# Shaping a minibinder for the glutamate mutase sigma subunit

The binder covers a patch of helix and neighbouring loop on the sigma subunit of bacterial glutamate mutase. It is a minibinder of 74 residues, and each candidate is made from the best design so far, called the parent sequence.

Target sequence: MNGKTCVTGVIGADVHAIGNKILTYALENAGFQVVNLGVMVSQEEFIAAAVETNADVILVSSLYGHGEIDCHGLRAKCDEAGLKNIPLIAGGNLVVGKQDFKEVEKRYQAMGFTKIYPPHVDLDIVIADLKMMLGIAS

Starting binder: SREKEIMKRFLDFMEEKLGISKKEFKENFKDSSGQFKNLAKDFAKKNGVDKDELLDYMDKIFSDDEELLEEVLQ

Predicted complex (target, then binder):
């Protein structure tokens, strides 16, 4: 265990559990404590879990292409709950239509997300980024 | 075949360790191929299985060979 806690879940009305299950497994193998909220998770549920567990990072999954709408306002709600500066990470099918990934990433960053990932990203990259972000030795 | 047997072991591992059923794999393999490949790399490392052999077989399944998919799911 690396002393860090992650909250994971599939946001909104999305029921695609596979990526979140695999991410949870990879995070646990990397030594993280993982609070996996499952599917159909509200912003309030992410925040409540993060407060309850003193989480170090929130990782949001979305596969239905509704992720930008579902994530809107999450940063502000985190701030209101005392989770100022907690890293917010998003992954999945975040690009809707023929948009450029970099343009979508800029919009998520403007909403207060630290990093986003495409659905095919190598999880070793995600893990390494998290460790650097949270000050964990590799 | 050896490749088919390795793939069946991988599917059993997913069900046992992650609760991902063969039905879930079938329904999601095209949309989540990258995530399944990530998991396969971890499985191969932990079980002494040739990573490239497993990933190459998965690529065959992901290239729309539904007959090959059904053979693995039997």

All structures and effects on binding here are computed rather than measured, reflecting how a predicted interface is rated.

## Phenylalanine 13 to leucine and leucine 18 to phenylalanine

What happens when these residues in the binder's first helix trade identities? The modelled interface deteriorates sharply. In the parent sequence, Phe13 rests against target Tyr25, and Leu18 against target Ile22 and Tyr25. The candidate cannot be placed reliably on the target, which suggests that shape matters as well as hydrophobicity, though neither mutation can be blamed alone. Both are dropped.

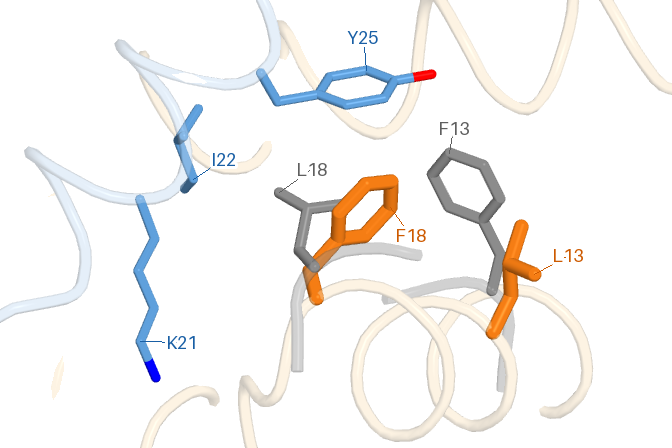
Phenylalanine 13 to leucine and leucine 18 to phenylalanine, with old side chains gray, new ones orange, and target Lys21, Ile22 and Tyr25 blue. Throughout, dashed lines are the polar contacts of just the one model drawn; some don't hold up in repeat predictions, and the text doesn't count them.

## Lysine 17 to arginine and glycine 34 to alanine

How does the binder fare with arginine in its first helix and alanine in its second? The modelled interaction gets stronger, and both mutations are kept. Lys17 has no steady contact, whereas Arg17 grazes target Tyr25. Gly34 only brushes target His120, whereas Ala34 settles against it. The added methyl group may fill a gap and steady the helix, but the two contributions cannot be separated here.

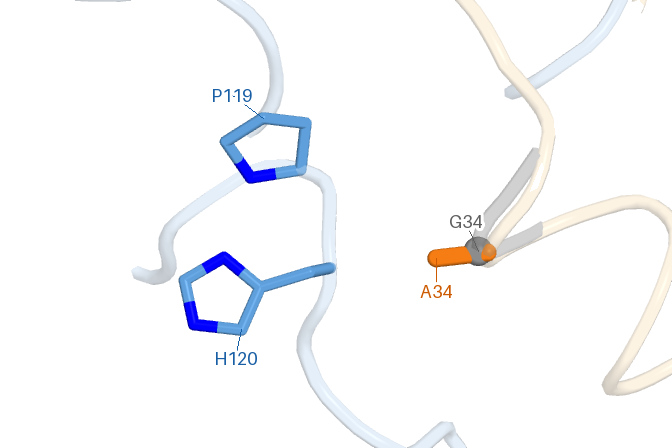
Glycine 34 to alanine, beside target Pro119 and His120.

## Aspartate 31 to glutamate

Does a longer acidic side chain in the second helix make a difference? The candidate is about level by the score and is not kept. Asp31 has no steady partner, while Glu31 hydrogen-bonds to target His16 and lies against target Leu63. Meanwhile, binder Lys46 loses its hydrogen bond to target Tyr25, so gains and losses may cancel.

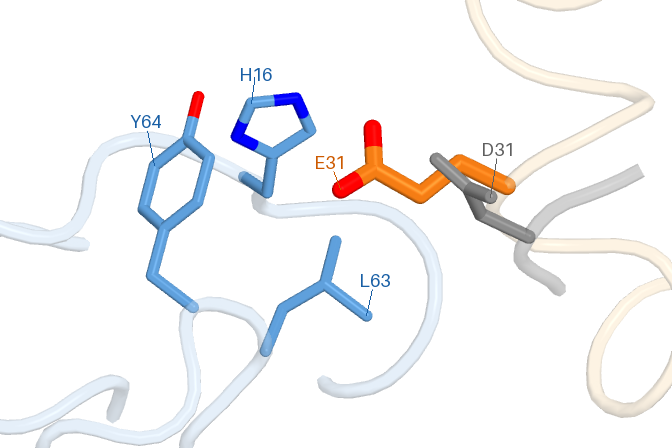
Aspartate 31 to glutamate, with target His16, Leu63 and Tyr64.

## Glycine 19 to aspartate

What does an aspartate do in the loop after the first helix? The modelled interface holds steady, and glycine stays. Either residue hydrogen-bonds to target Lys21 through its backbone, a contact that needs no particular side chain.

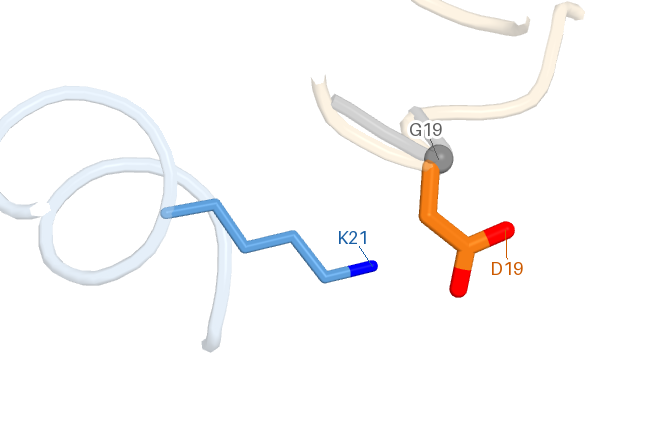
Glycine 19 to aspartate, near target Lys21.

## Lysine 46 to glutamate

What follows from reversing this charge in the second helix? The modelled interface improves, and Glu46 joins the parent sequence. Both residues hydrogen-bond to target Tyr25. Elsewhere, binder Lys41 gains a salt bridge with target Asp122, while binder Glu24 loses its bridge to target Lys21 and binder Asp42 its hydrogen bond to target Tyr25. The benefit may come from this wider rearrangement.

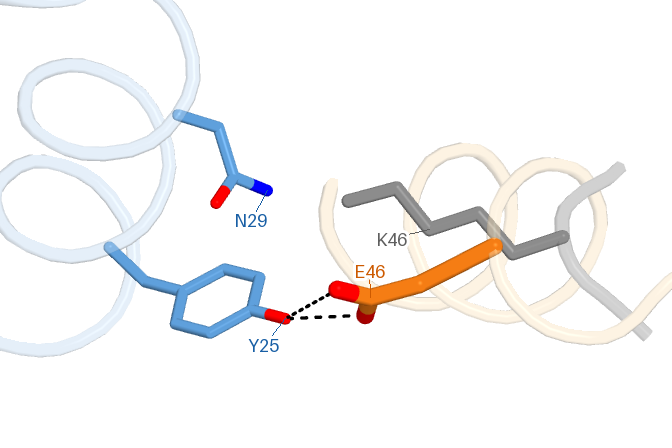
Lysine 46 to glutamate, with target Tyr25 and Asn29.

## Arginine 17 to glycine and isoleucine 20 to valine

How do smaller residues fare in the first helix and the following loop? The modelled interaction gets much weaker, so neither is kept. Gly17 loses arginine's light touch on target Tyr25. Ile20 nestles against target Ile18, Lys21 and Ile22, but Val20 only skims the first two, although binder Phe36 gains contact with Ile22. Looser packing, a helix made more flexible by glycine, or both could be responsible.

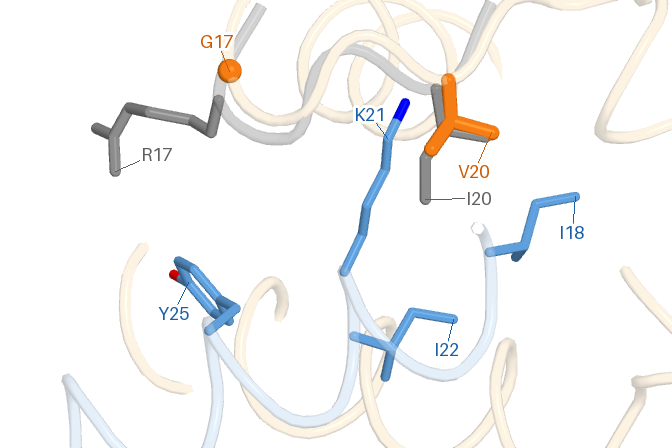
Arginine 17 to glycine and isoleucine 20 to valine, with target Ile18, Lys21, Ile22 and Tyr25.

## Glutamate 24 to asparagine

What if this second-helix acid becomes a shorter, neutral amide? The candidate is inferior by the score, and Glu24 remains. Both residues merely graze target Ile18, so the contacts do not explain the result. Glutamate may offer a longer-range attraction to target Lys21 even without a salt bridge.

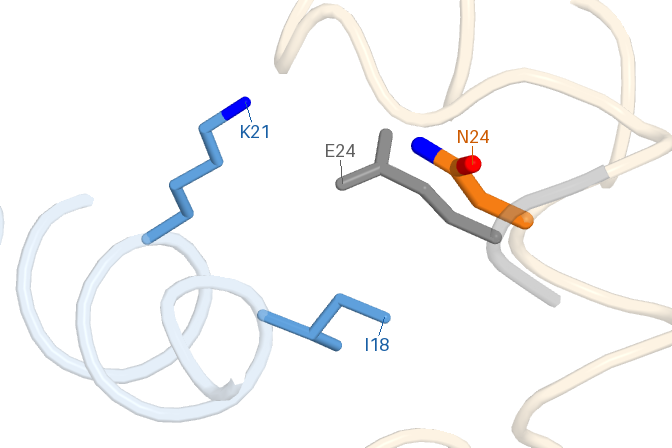
Glutamate 24 to asparagine, near target Ile18 and Lys21.

## Asparagine 38 to serine

How does a smaller polar residue serve at this point in the second helix? The modelled interface deteriorates greatly, and Asn38 stays. Its amide hydrogen-bonds to the backbone of target Val121 and Leu123, and it also rests against Leu123. Ser38 makes only glancing contact with target Asp122 and Leu123, and a new contact between binder Phe36 and target Ile22 does not compensate. Serine is probably too short to reproduce the amide's bonds.

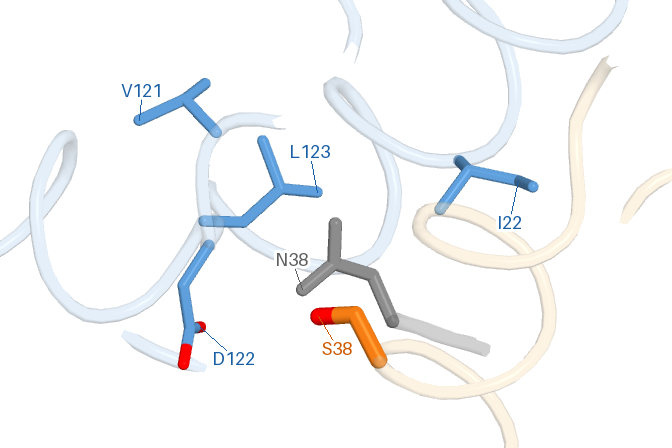
Asparagine 38 to serine, with target Ile22, Val121, Asp122 and Leu123.

## Isoleucine 20 to tryptophan

What does a large aromatic ring do at this loop position? By the score, the candidate is far inferior and is discarded. Ile20 fits against target Ile18, Lys21 and Ile22, whereas with Trp20 no dependable placement of the binder emerges. The ring is plausibly too bulky for this space.

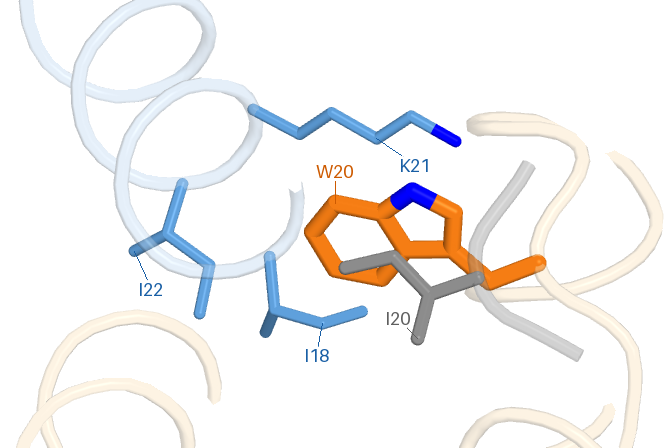
Isoleucine 20 to tryptophan, with target Ile18, Lys21 and Ile22.

## Glutamate 24 to methionine

How does a flexible, nonpolar side chain compare with the acid? The modelled interaction gets weaker, and the parent sequence stands. Met24 sits more fully against target Ile18 than glutamate does. Contact with target Ile22 passes from binder Ile20 to Phe36, and the backbone hydrogen bond to target Lys21 moves from binder Gly19 to Leu18. Since asparagine also does worse, losing the negative charge is a plausible common cause.

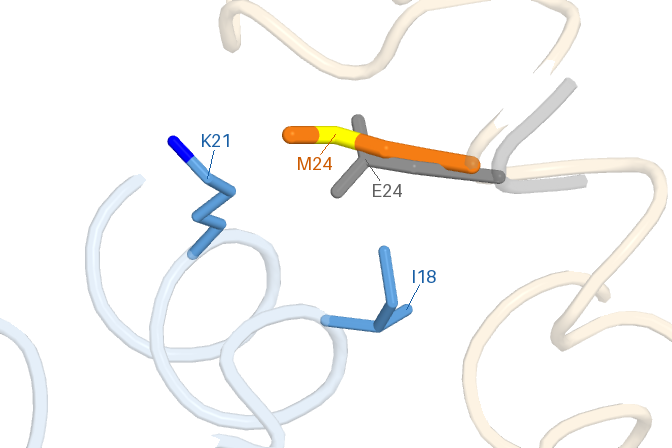
Glutamate 24 to methionine, beside target Ile18 and Lys21.

## Aspartate 42 to isoleucine

What happens when this second-helix acid becomes a branched hydrocarbon? The candidate is superior by the score and becomes the parent sequence. Asp42 lies against target Tyr25, while Ile42 covers both Tyr25 and Ala26. A nonpolar side chain probably suits that ring and methyl group better than a charge does. The gain comes even though binder Gly19 loses its hydrogen bond to target Lys21, and binder Ile20 its packing with target Ile18.

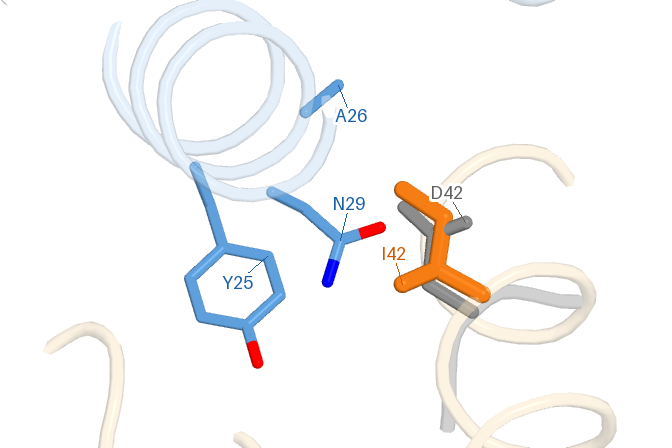
Aspartate 42 to isoleucine, with target Tyr25, Ala26 and Asn29.

## Arginine 17 to asparagine

Does a short amide in the first helix change matters? The modelled interaction is essentially unchanged, and Arg17 is retained. In this parent sequence, arginine hydrogen-bonds to target Tyr25 and lies against it, while Asn17 only brushes it. Those contacts therefore seem to contribute little.

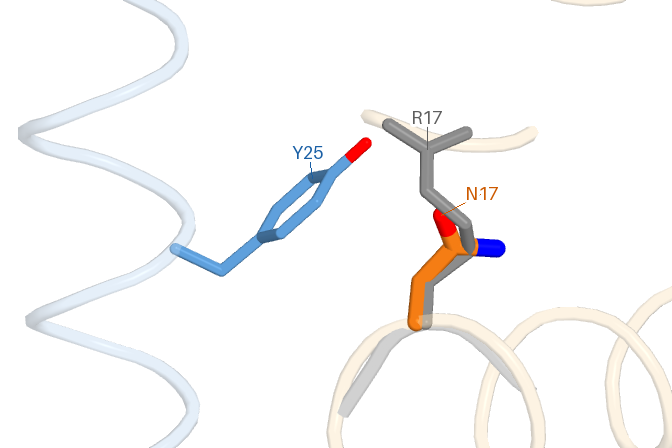
Arginine 17 to asparagine, beside target Tyr25.

## Aspartate 31 to glutamate, revisited

How does this mutation fare with binder Glu46 and Ile42 in place? Again the candidate is about equal by the score and is set aside. This time neither residue has a steady target contact, so glutamate's earlier contacts appear to depend on the surrounding design.

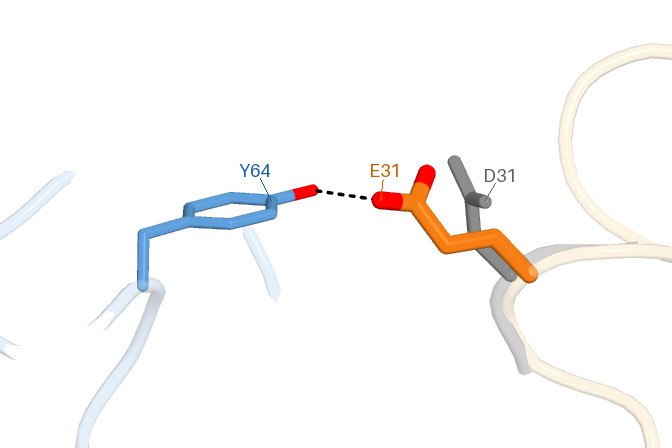
Aspartate 31 to glutamate, near target Tyr64.

## Aspartate 64 to glycine

What comes of removing a side chain from a loop late in the binder chain? The modelled interface is much the same, and Asp64 stays. Neither residue holds a contact with the target, which fits the lack of effect.

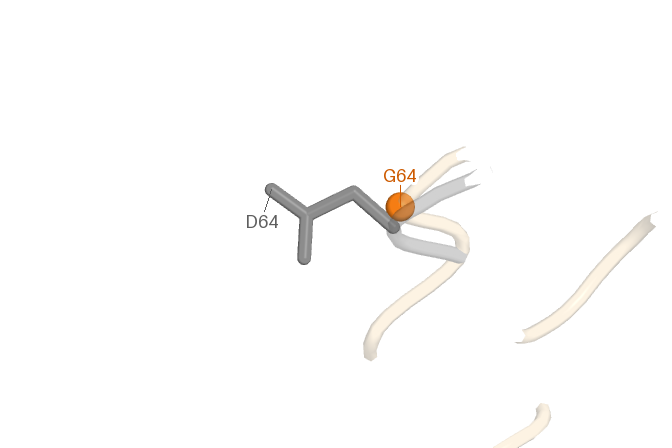
Aspartate 64 to glycine, with no target residue close enough to be drawn.

## Glutamine 35 to aspartate

What if this second-helix amide becomes a shorter acid? The modelled interaction hardly shifts, and Gln35 remains. Both residues sit against target Gly19, but only glutamine hydrogen-bonds to the backbone of target Pro119. That bond appears dispensable.

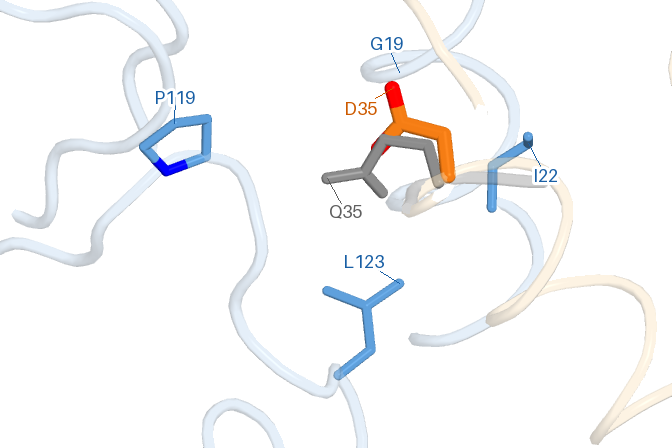
Glutamine 35 to aspartate, with target Gly19, Ile22, Pro119 and Leu123.

## Glutamate 46 to isoleucine

How does a nonpolar residue perform here? By the score it roughly ties with the parent sequence and is not adopted. Glutamate's hydrogen bond to target Tyr25 gives way to faint contact with target Tyr25 and Asn29, and binder Gln35 loses its bond to target Pro119. The earlier gain at this position may thus owe more to removing lysine than to adding glutamate.

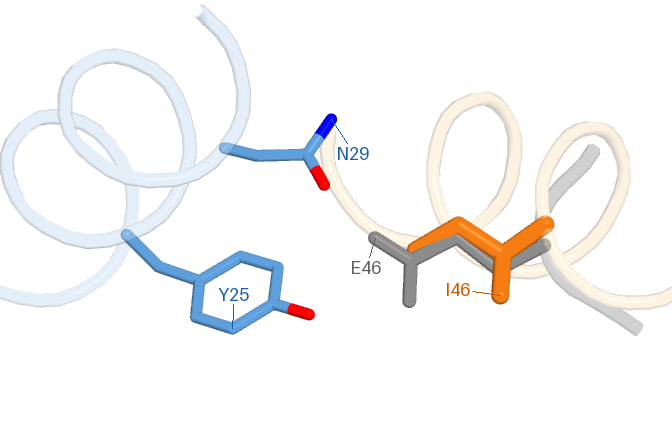
Glutamate 46 to isoleucine, beside target Tyr25 and Asn29.

## The resulting design and what the target wants

The best design carries lysine 17 to arginine, glycine 34 to alanine, aspartate 42 to isoleucine and lysine 46 to glutamate. It is far superior to the start by the score, and its interface is predicted with confidence.

Final binder: SREKEIMKRFLDFMEERLGISKKEFKENFKDSSAQFKNLAKIFAKENGVDKDELLDYMDKIFSDDEELLEEVLQ

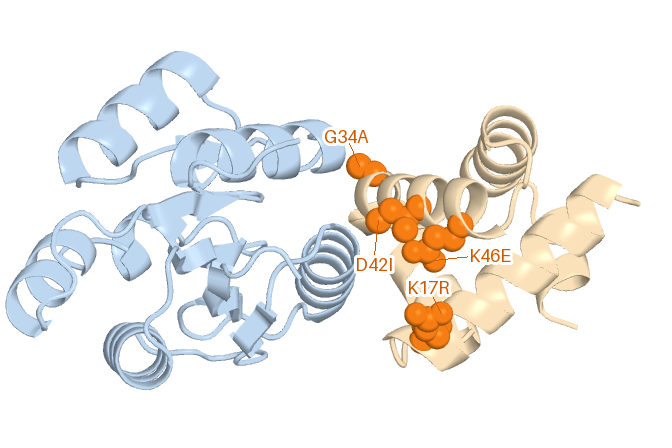
The whole final complex, with the target pale blue, the binder pale orange and side chains that differ from the start as orange spheres.

The predictions favor a closely fitted nonpolar face over the target helix. Binder Phe13, Leu18, Leu39 and Ile42 gather around target Tyr25 and extend to Ile22 and Ala26, while binder Phe36 covers target Ile18 and Ile22. Along the neighbouring loop, they favor an asparagine amide at binder position 38 that reaches the target backbone. Beside it, binder Ala34 meets target His120, and binder Lys41 pairs with target Asp122.

Elsewhere on the binder, the predictions favor a medium-sized branched side chain, isoleucine, at 20, glutamate at 24, and glutamate or isoleucine over lysine at 46. Positions 17, 19, 31, 35 and 64 tolerate the single mutations tried. The changes they argue against are swapping residues 13 and 18, placing tryptophan at 20, shrinking 17 and 20 together, neutralizing 24, and shortening 38 to serine.